# Designing a minibinder for a Brochothrix DUF1128 protein

The target is a DUF1128 domain-containing protein from Brochothrix.

Target sequence: MSLETPSHENVTIMLKEITTKLQMINAEVMAHRTINLDDYEDLYDMYHFVTKRTTFSTNELNMLAEEIGKITIAQK

Starting binder sequence: MSKEELKKLIKKIDETGWAVVKLDYKNEKGEIIFDLLIILFEVDGLYYLQIGVFKGEDQKVVKTIPVETEKEKLEEVLENLYKKAEEFIKENQ

The predicted pose of the binder on its target:
């Protein structure tokens, strides 16, 4: 299964990787958040941004965290 | 961190369950000596706060201070978290 195919399972995979790169200690809690699939391409772009690199500036980390906050919603 | 900034962060977490701010920590000459990245999020009525302290363009995390709390204590806990980051910075200048 490719991450290019939109699915909520793939959203969870990508959110966990992105939040790990943000050095969030409780990345497990991202299983309680998801996105509207209309935002899938934005999440995919963020995922590729973080997997291409090993280090990030604080401006880049802030940008990633802001984007995650804009597109993620609490599951209920 | 100003009282207005604190209240804006708390309002944002209440609205979306997620809030982020980047703060520049400056010395008395106005020079940026550290960056602070504060991340707050809510899951199932619990609030998770962390502050990362970063030094220079090396982008090495010097300290991450995680805190877990309830909504009623958010303002106090965030103020205390910021003070802990300041103490760490002052000890590591």
């Amino acid at each position: 299964m490719s991450l290019e195919t939109p699915s909520h399972e793939n959203v969870t995979i990508m959110l966990k990787e992105i939040t790990t790169k943000l050095q969030m200690i409780n990345a497990e809690v991202m299983a309680h958040r998801t996105i509207n699939l209309d935002d899938y391409e934005d999440l995919y772009d963020m995922y590729h941004f973080v997997t291409k690199r090993t280090t990030f500036s604080t401006n880049e980390l802030n940008m990633l965290a802001e984007e995650i906050g804009k597109i993620t919603i609490a599951q209920k | 961190m100003s009282k207005e900034e604190l209240k804006k962060l708390i309002k944002k977490i209440d609205e979306t369950g997620w809030a982020v701010v980047k703060l520049d920590y400056k010395n008395e000459k106005g020079e940026i000596i550290f960056d602070l990245l504060i991340i707050l999020f809510e899951v199932d009525g619990l609030y998770y706060l962390q502050i990362g302290v970063f030094k220079g363009e090396d982008q090495k995390v010097v300290k991450t201070i995680p805190v877990e709390t309830e909504k009623e204590k958010l303002e106090e806990v965030l103020e205390n978290l910021y003070k802990k980051a300041e103490e760490f910075i002052k000890e590591n200048q």

All structures and effects on binding described here are computed predictions, not measurements.

1. The first mutant changes the binder's valine 61 to methionine. This loop residue rests against target Gln23. The swap is predicted to be neutral, so the starting design remains the baseline. Methionine touches the same glutamine, and its extra length finds no new partner.

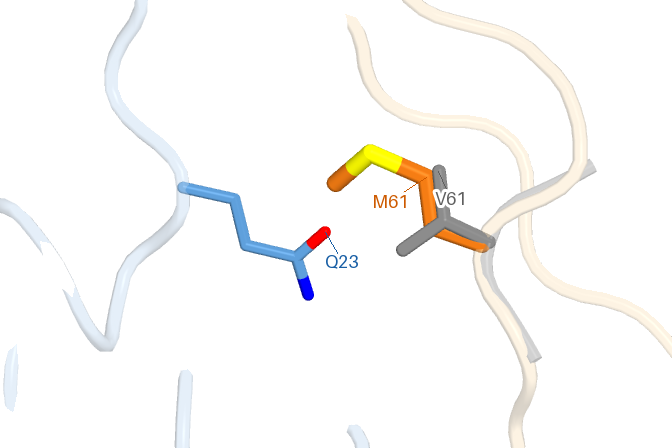
Valine 61 to methionine beside target Gln23, with the old side chain gray, the new one orange and the target blue. Here and below, any dashes link polar atoms that lie close in one sampled model; the description keeps to bonds found in a majority of the models.

2. Four binder swaps come together: tryptophan 18 to leucine, valine 21 to isoleucine, isoleucine 39 to valine and aspartate 44 to alanine. Trp18, on the first strand, lies against target Met24, Met30, Arg33, Ile68 and Gly69 and hydrogen-bonds to the Ala65 backbone. Ile39 meets target Met24, while the other two only graze the target. The mutant is a much poorer predicted binder, with no reliable docked arrangement. Losing the broad ring is a plausible cause, though untested alone.

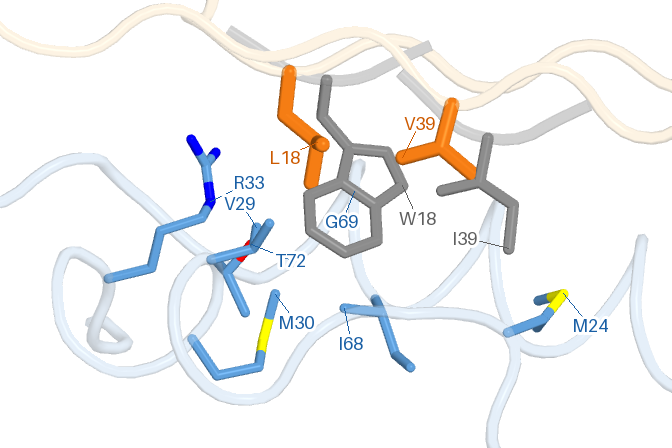
Tryptophan 18 to leucine and isoleucine 39 to valine, with target Met24, Met30, Arg33 and Ile68.

3. Phenylalanine 41 to tyrosine adds a hydroxyl to a second-strand ring that contacts target Met24 and Val29. The predicted effect is neutral, and the baseline stands. Tyrosine keeps Met24 and hydrogen-bonds to the target's Asn26 backbone, but both it and binder Tyr48 lose Val29. The polar gain may offset the lost packing.

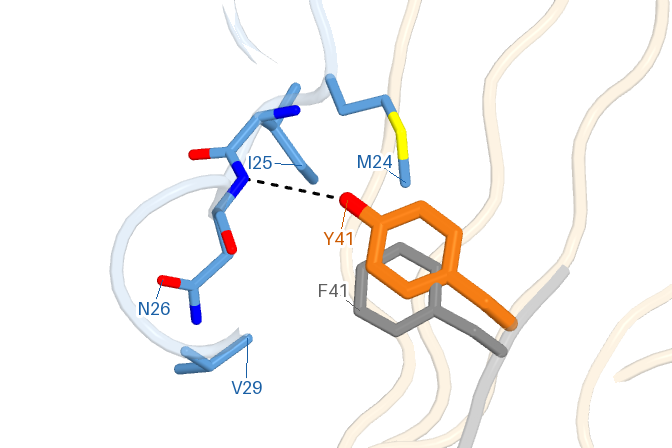
Phenylalanine 41 to tyrosine, with target Met24, Ile25, Asn26 and Val29.

4. This mutant combines tryptophan 18 to glycine, lysine 22 to tyrosine, tyrosine 47 to phenylalanine and glutamine 59 to serine. Trp18 covers the patch around target Met30. Lys22 lies along target Thr58, Asn59 and Asn62, hydrogen-bonding to Asn59. Gln59 touches target Phe56 and Ser57, and Tyr47 has no lasting partner. The set is predicted to be strongly deleterious, leaving the binder's placement uncertain. Glycine removes a large contact surface and can destabilize a strand, but the other swaps may contribute.

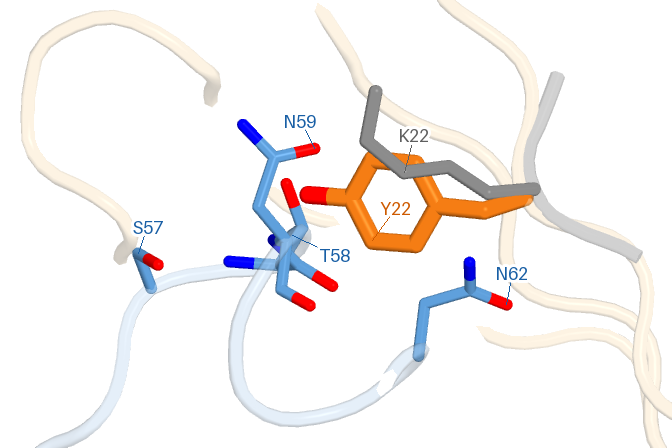
Lysine 22 to tyrosine, laid onto the earlier pose, with target Ser57, Thr58, Asn59 and Asn62.

5. Next come lysine 22 to asparagine, aspartate 35 to valine, glutamate 42 to aspartate and valine 61 to threonine. Lys22 and Asp35 hydrogen-bond to target Asn59 and Thr58, respectively. Glu42 brushes target Arg33, and Val61 meets Gln23. The result is a far poorer predicted binder that has no dependable pose. Asparagine is shorter than lysine and valine's side chain cannot hydrogen-bond, so neighboring polar anchors may fail together.

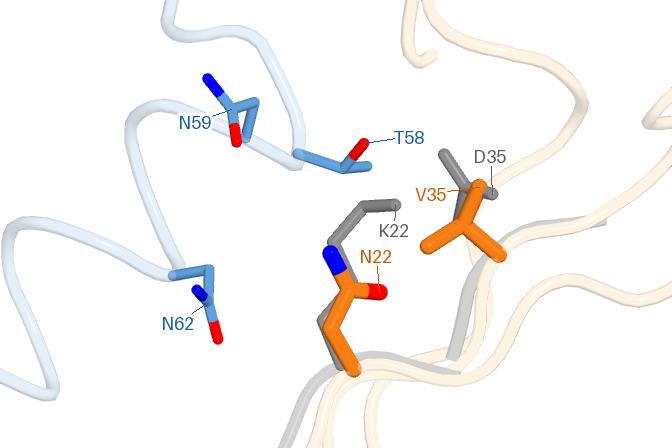
Lysine 22 to asparagine and aspartate 35 to valine, with target Thr58, Asn59 and Asn62.

6. Valine 21 to tyrosine enlarges a first-strand residue that only skims target Asn62. The swap is predicted to be deleterious and is dropped. Tyrosine makes no lasting target contact. Its bulk might disturb the binder's own packing, but the contacts do not settle this.

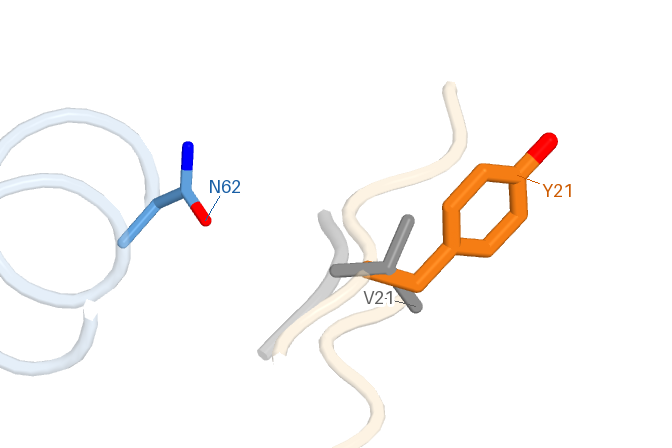
Valine 21 to tyrosine near target Asn62.

7. Leucine 40 to isoleucine alters a second-strand residue with no regular target contact. This mutant is a better predicted binder and becomes the baseline. Isoleucine also stays clear of the target, yet the binder shifts. Its Trp18 leaves target Met30 and Arg33 for Glu66 and Lys70, and moves its hydrogen bond from the Ala65 backbone to that of Gly69. Beta-branched residues suit strands, so the benefit may arise indirectly through the sheet.

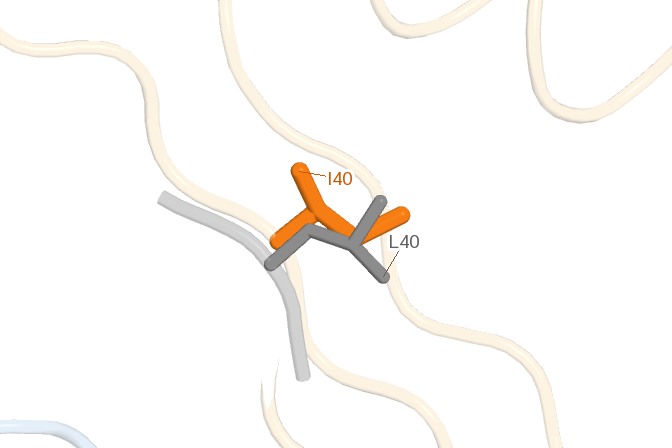
Leucine 40 to isoleucine, with no target residue close enough to draw.

8. Phenylalanine 54 to tyrosine modifies a third-strand ring now contacting target Met24, Thr58 and Leu61. The prediction is a poorer binder, so Phe54 stays. Tyrosine loses Met24, as does binder Leu37, and binder Val43 loses target Val29. Binder Lys22 and Asp35 gain contacts, but in this setting these apparently do not repay the lost nonpolar packing.

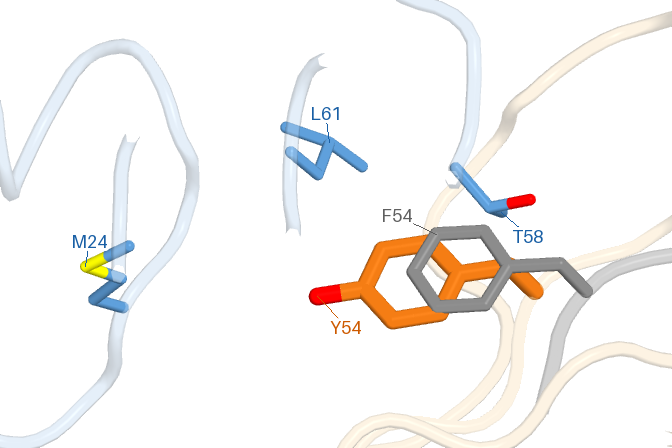
Phenylalanine 54 to tyrosine, with target Met24, Thr58 and Leu61.

9. The swaps are valine 20 to alanine, lysine 22 to leucine, aspartate 35 to glutamate and phenylalanine 41 to leucine. Val20 sits against target Asn62, Ala65 and Glu66, and Lys22 and Asp35 against Thr58. Phe41 now spans target Ile25, Val29, Met30, Arg33 and Gly69. Together they are predicted to be deleterious. Leu22 and Glu35 add contacts, but Ala20 hardly reaches its partners and Leu41 keeps only Val29 and Arg33. Thinner hydrophobic coverage is a likely explanation.

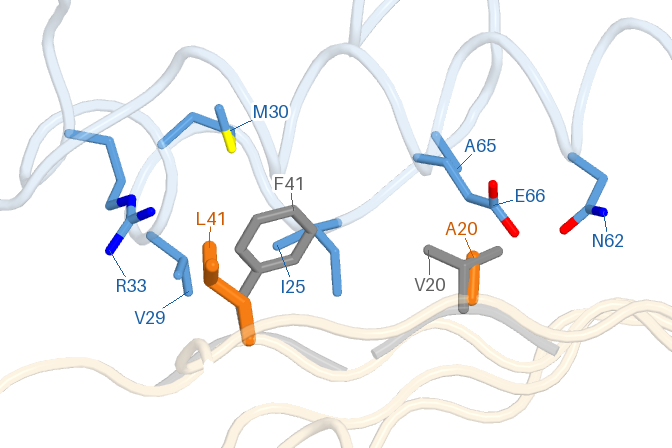
Phenylalanine 41 to leucine and valine 20 to alanine, with target Val29, Met30, Arg33, Ala65 and Glu66.

10. Phenylalanine 41 to methionine and tyrosine 48 to methionine replace two rings that share target Val29, with Phe41 also reaching Ile25, Met30, Arg33 and Gly69. The pair gives a poorer predicted binder. Both methionines keep Val29, but Met41 otherwise touches only target Asn26, and binder Trp18 slips back toward Met30 and Arg33. Flexible chains may cover this surface less well than flat rings.

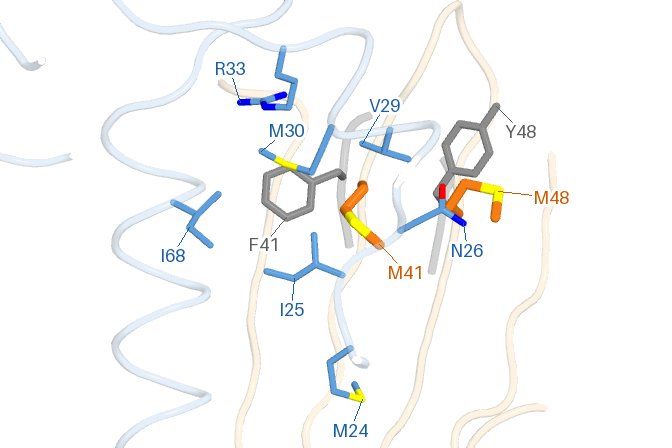
Phenylalanine 41 and tyrosine 48 to methionine, with target Ile25, Asn26, Val29 and Met30.

11. Tryptophan 18 to tyrosine changes the ring lying on target Glu66, Gly69 and Lys70 and hydrogen-bonded to the Gly69 backbone. Predicted binding is essentially unchanged, and Trp18 is retained. Tyrosine keeps these neighbors and hydrogen-bonds to Glu66 instead, while binder Lys12 forms a salt bridge with that glutamate. A smaller aromatic evidently can serve here.

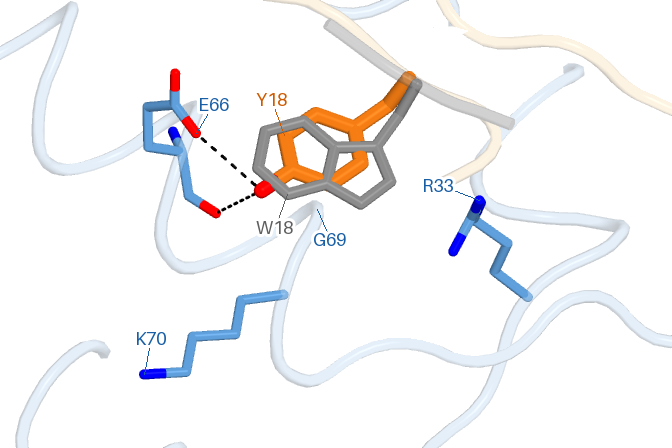
Tryptophan 18 to tyrosine, with target Arg33, Glu66, Gly69 and Lys70.

12. Tryptophan 18 to phenylalanine accompanies three loop swaps: glutamate 57 to lysine, aspartate 58 to threonine and glutamine 59 to aspartate. Trp18 lies on target Glu66, Gly69 and Lys70. Of the loop residues, only Gln59 consistently engages the target, at Phe56 and Ser57. The combination is predicted to be beneficial and becomes the baseline. The binder shifts, settling Phe18 against target Met30, Ala65, Ile68 and Gly69, a nonpolar patch suited to a hydrocarbon ring. Binder Lys57 forms backbone hydrogen bonds with target Thr58, and binder Asp59 with target Gln23 and Phe56. The ring, the loop or both could account for the gain.

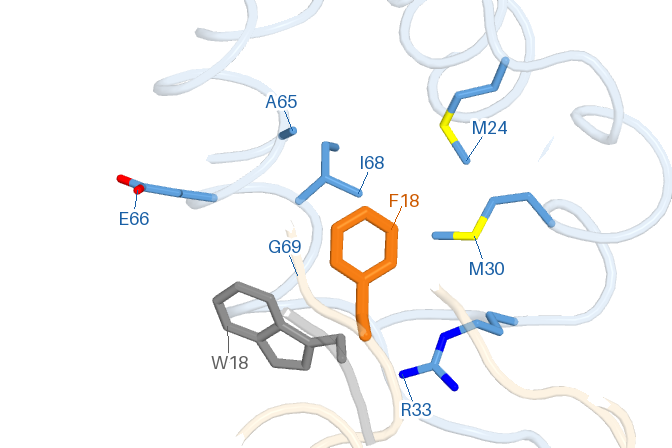
Tryptophan 18 to phenylalanine, with target Met30, Ala65, Ile68 and Gly69.

13. Methionine 1 to serine is paired with phenylalanine 54 to tyrosine. Met1 has no persistent target contact, and Phe54 rests on target Thr58 and Leu61. This mutant is a better predicted binder, and both swaps enter the baseline. Ser1 remains out of contact, Tyr54 keeps the same partners, and binder Leu37 regains target Leu61. Unlike in mutant 8, the ring has no Met24 contact to lose, which may explain the different result, although Ser1 could also contribute.

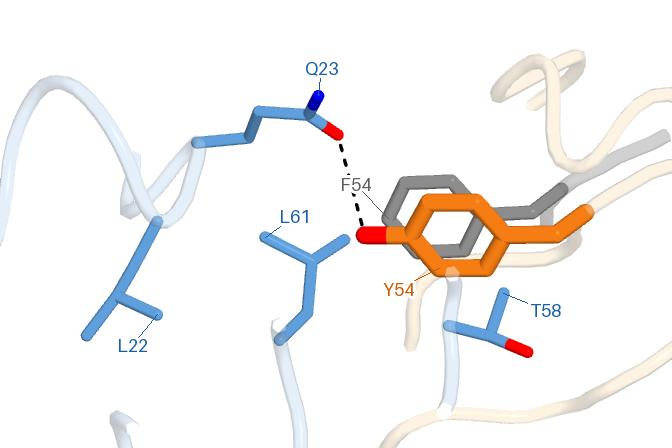
Phenylalanine 54 to tyrosine, with target Leu22, Gln23, Thr58 and Leu61.

14. Lysine 22 to arginine comes with valine 61 to tyrosine. Lys22 contacts target Thr58, Asn59 and Asn62, while Val61 just grazes Gln23. The pair is predicted to be strongly deleterious. Arg22 adds a hydrogen bond to target Thr58 and Tyr61 leans on Gln23, while binder Phe18 loses target Ala65. These modest changes do not explain so large a drop.

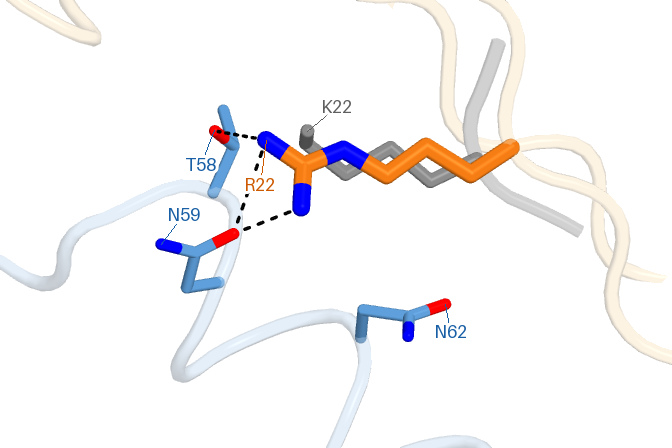
Lysine 22 to arginine, with target Thr58, Asn59 and Asn62.

15. This mutant carries threonine 16 to isoleucine, aspartate 35 to glutamate, glutamate 42 to aspartate and aspartate 59 to serine. The backbones of Thr16 and Glu42 hydrogen-bond to target Arg33, Asp35 bonds to target Thr58, and Asp59 now only brushes target Phe56. It is a much poorer predicted binder. Glu35 keeps its bond and Ser59 gains bonds to Phe56, but both Arg33 links vanish. Binder Phe18 also slides from target Met30, Ala65 and Ile68 toward Glu66 and Lys70, probably a worse setting for a nonpolar ring.

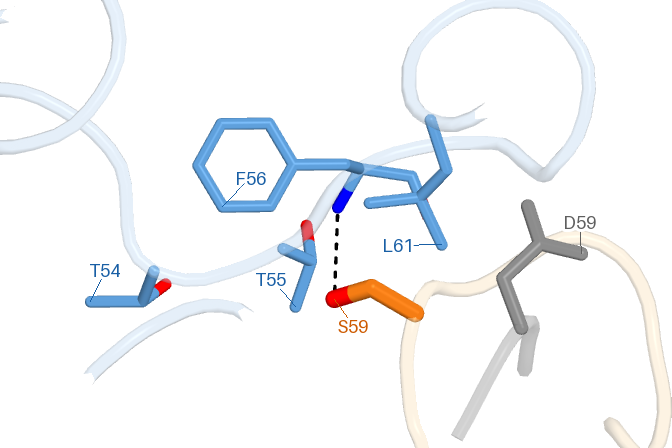
Aspartate 59 to serine, with the old binder laid onto the new pose, beside target Thr54, Thr55, Phe56 and Leu61.

16. Leucine 37 to lysine and glutamate 42 to leucine both alter the second strand. Leu37 contacts target Leu61 and Asn62, and the Glu42 backbone bonds to target Arg33. The predicted effect is severely deleterious, and no credible complex emerges. Burying a charge against Leu61 would be costly, though neither swap is tested alone.

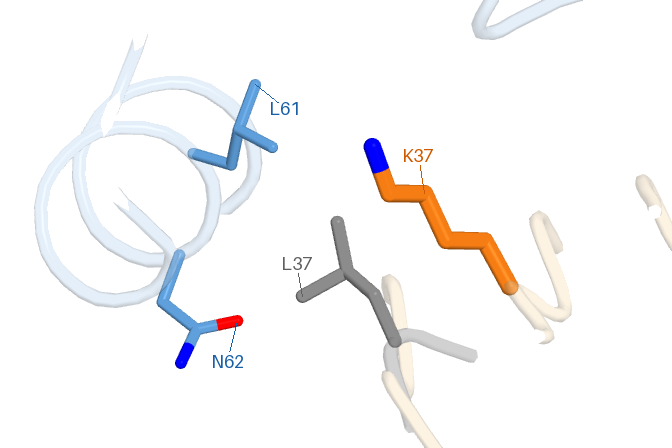
Leucine 37 to lysine, with target Leu61 and Asn62.

The best design is mutant 13, a far better predicted binder than the start, with a confidently modelled interface. It carries the swaps to Ser1, Phe18, Ile40, Tyr54, Lys57, Thr58 and Asp59.

Final binder sequence: SSKEELKKLIKKIDETGFAVVKLDYKNEKGEIIFDLLIIIFEVDGLYYLQIGVYKGKTDKVVKTIPVETEKEKLEEVLENLYKKAEEFIKENQ

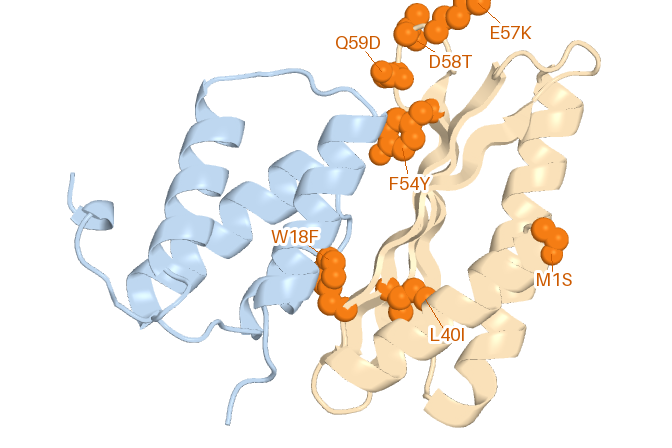
The final complex, with the target pale blue, the binder pale orange and the changed side chains as orange spheres.

For this target, the predictions favor a sheet that presents a broad hydrophobic face. Binder positions 18 and 41 suit aromatic rings, which cover target Met24 and Met30 and reach Ile68 and Val29, respectively. Binder Val20, Ile39, Val43 and Tyr48 extend this face, Leu37 and Tyr54 cover target Leu61, and Thr64 and Pro66 meet target Ile25. Behind the face, isoleucine is preferred to leucine at binder position 40.

Polar contacts border this packing. Binder Lys22 bonds to target Asn59, Asp35 to target Thr58, Gln50 to the target's Gln23 and Ile25 backbone, and the Thr16 and Glu42 backbones to target Arg33.

The predictions discourage nonaromatic residues at binder positions 18 and 41, a charge at 37, and replacing Lys22, Asp35 or Glu42, although all of these warnings come from combined swaps. Tyrosine is unfavorable at 21 even alone, and its value at 54 appears to depend on the rest of the design.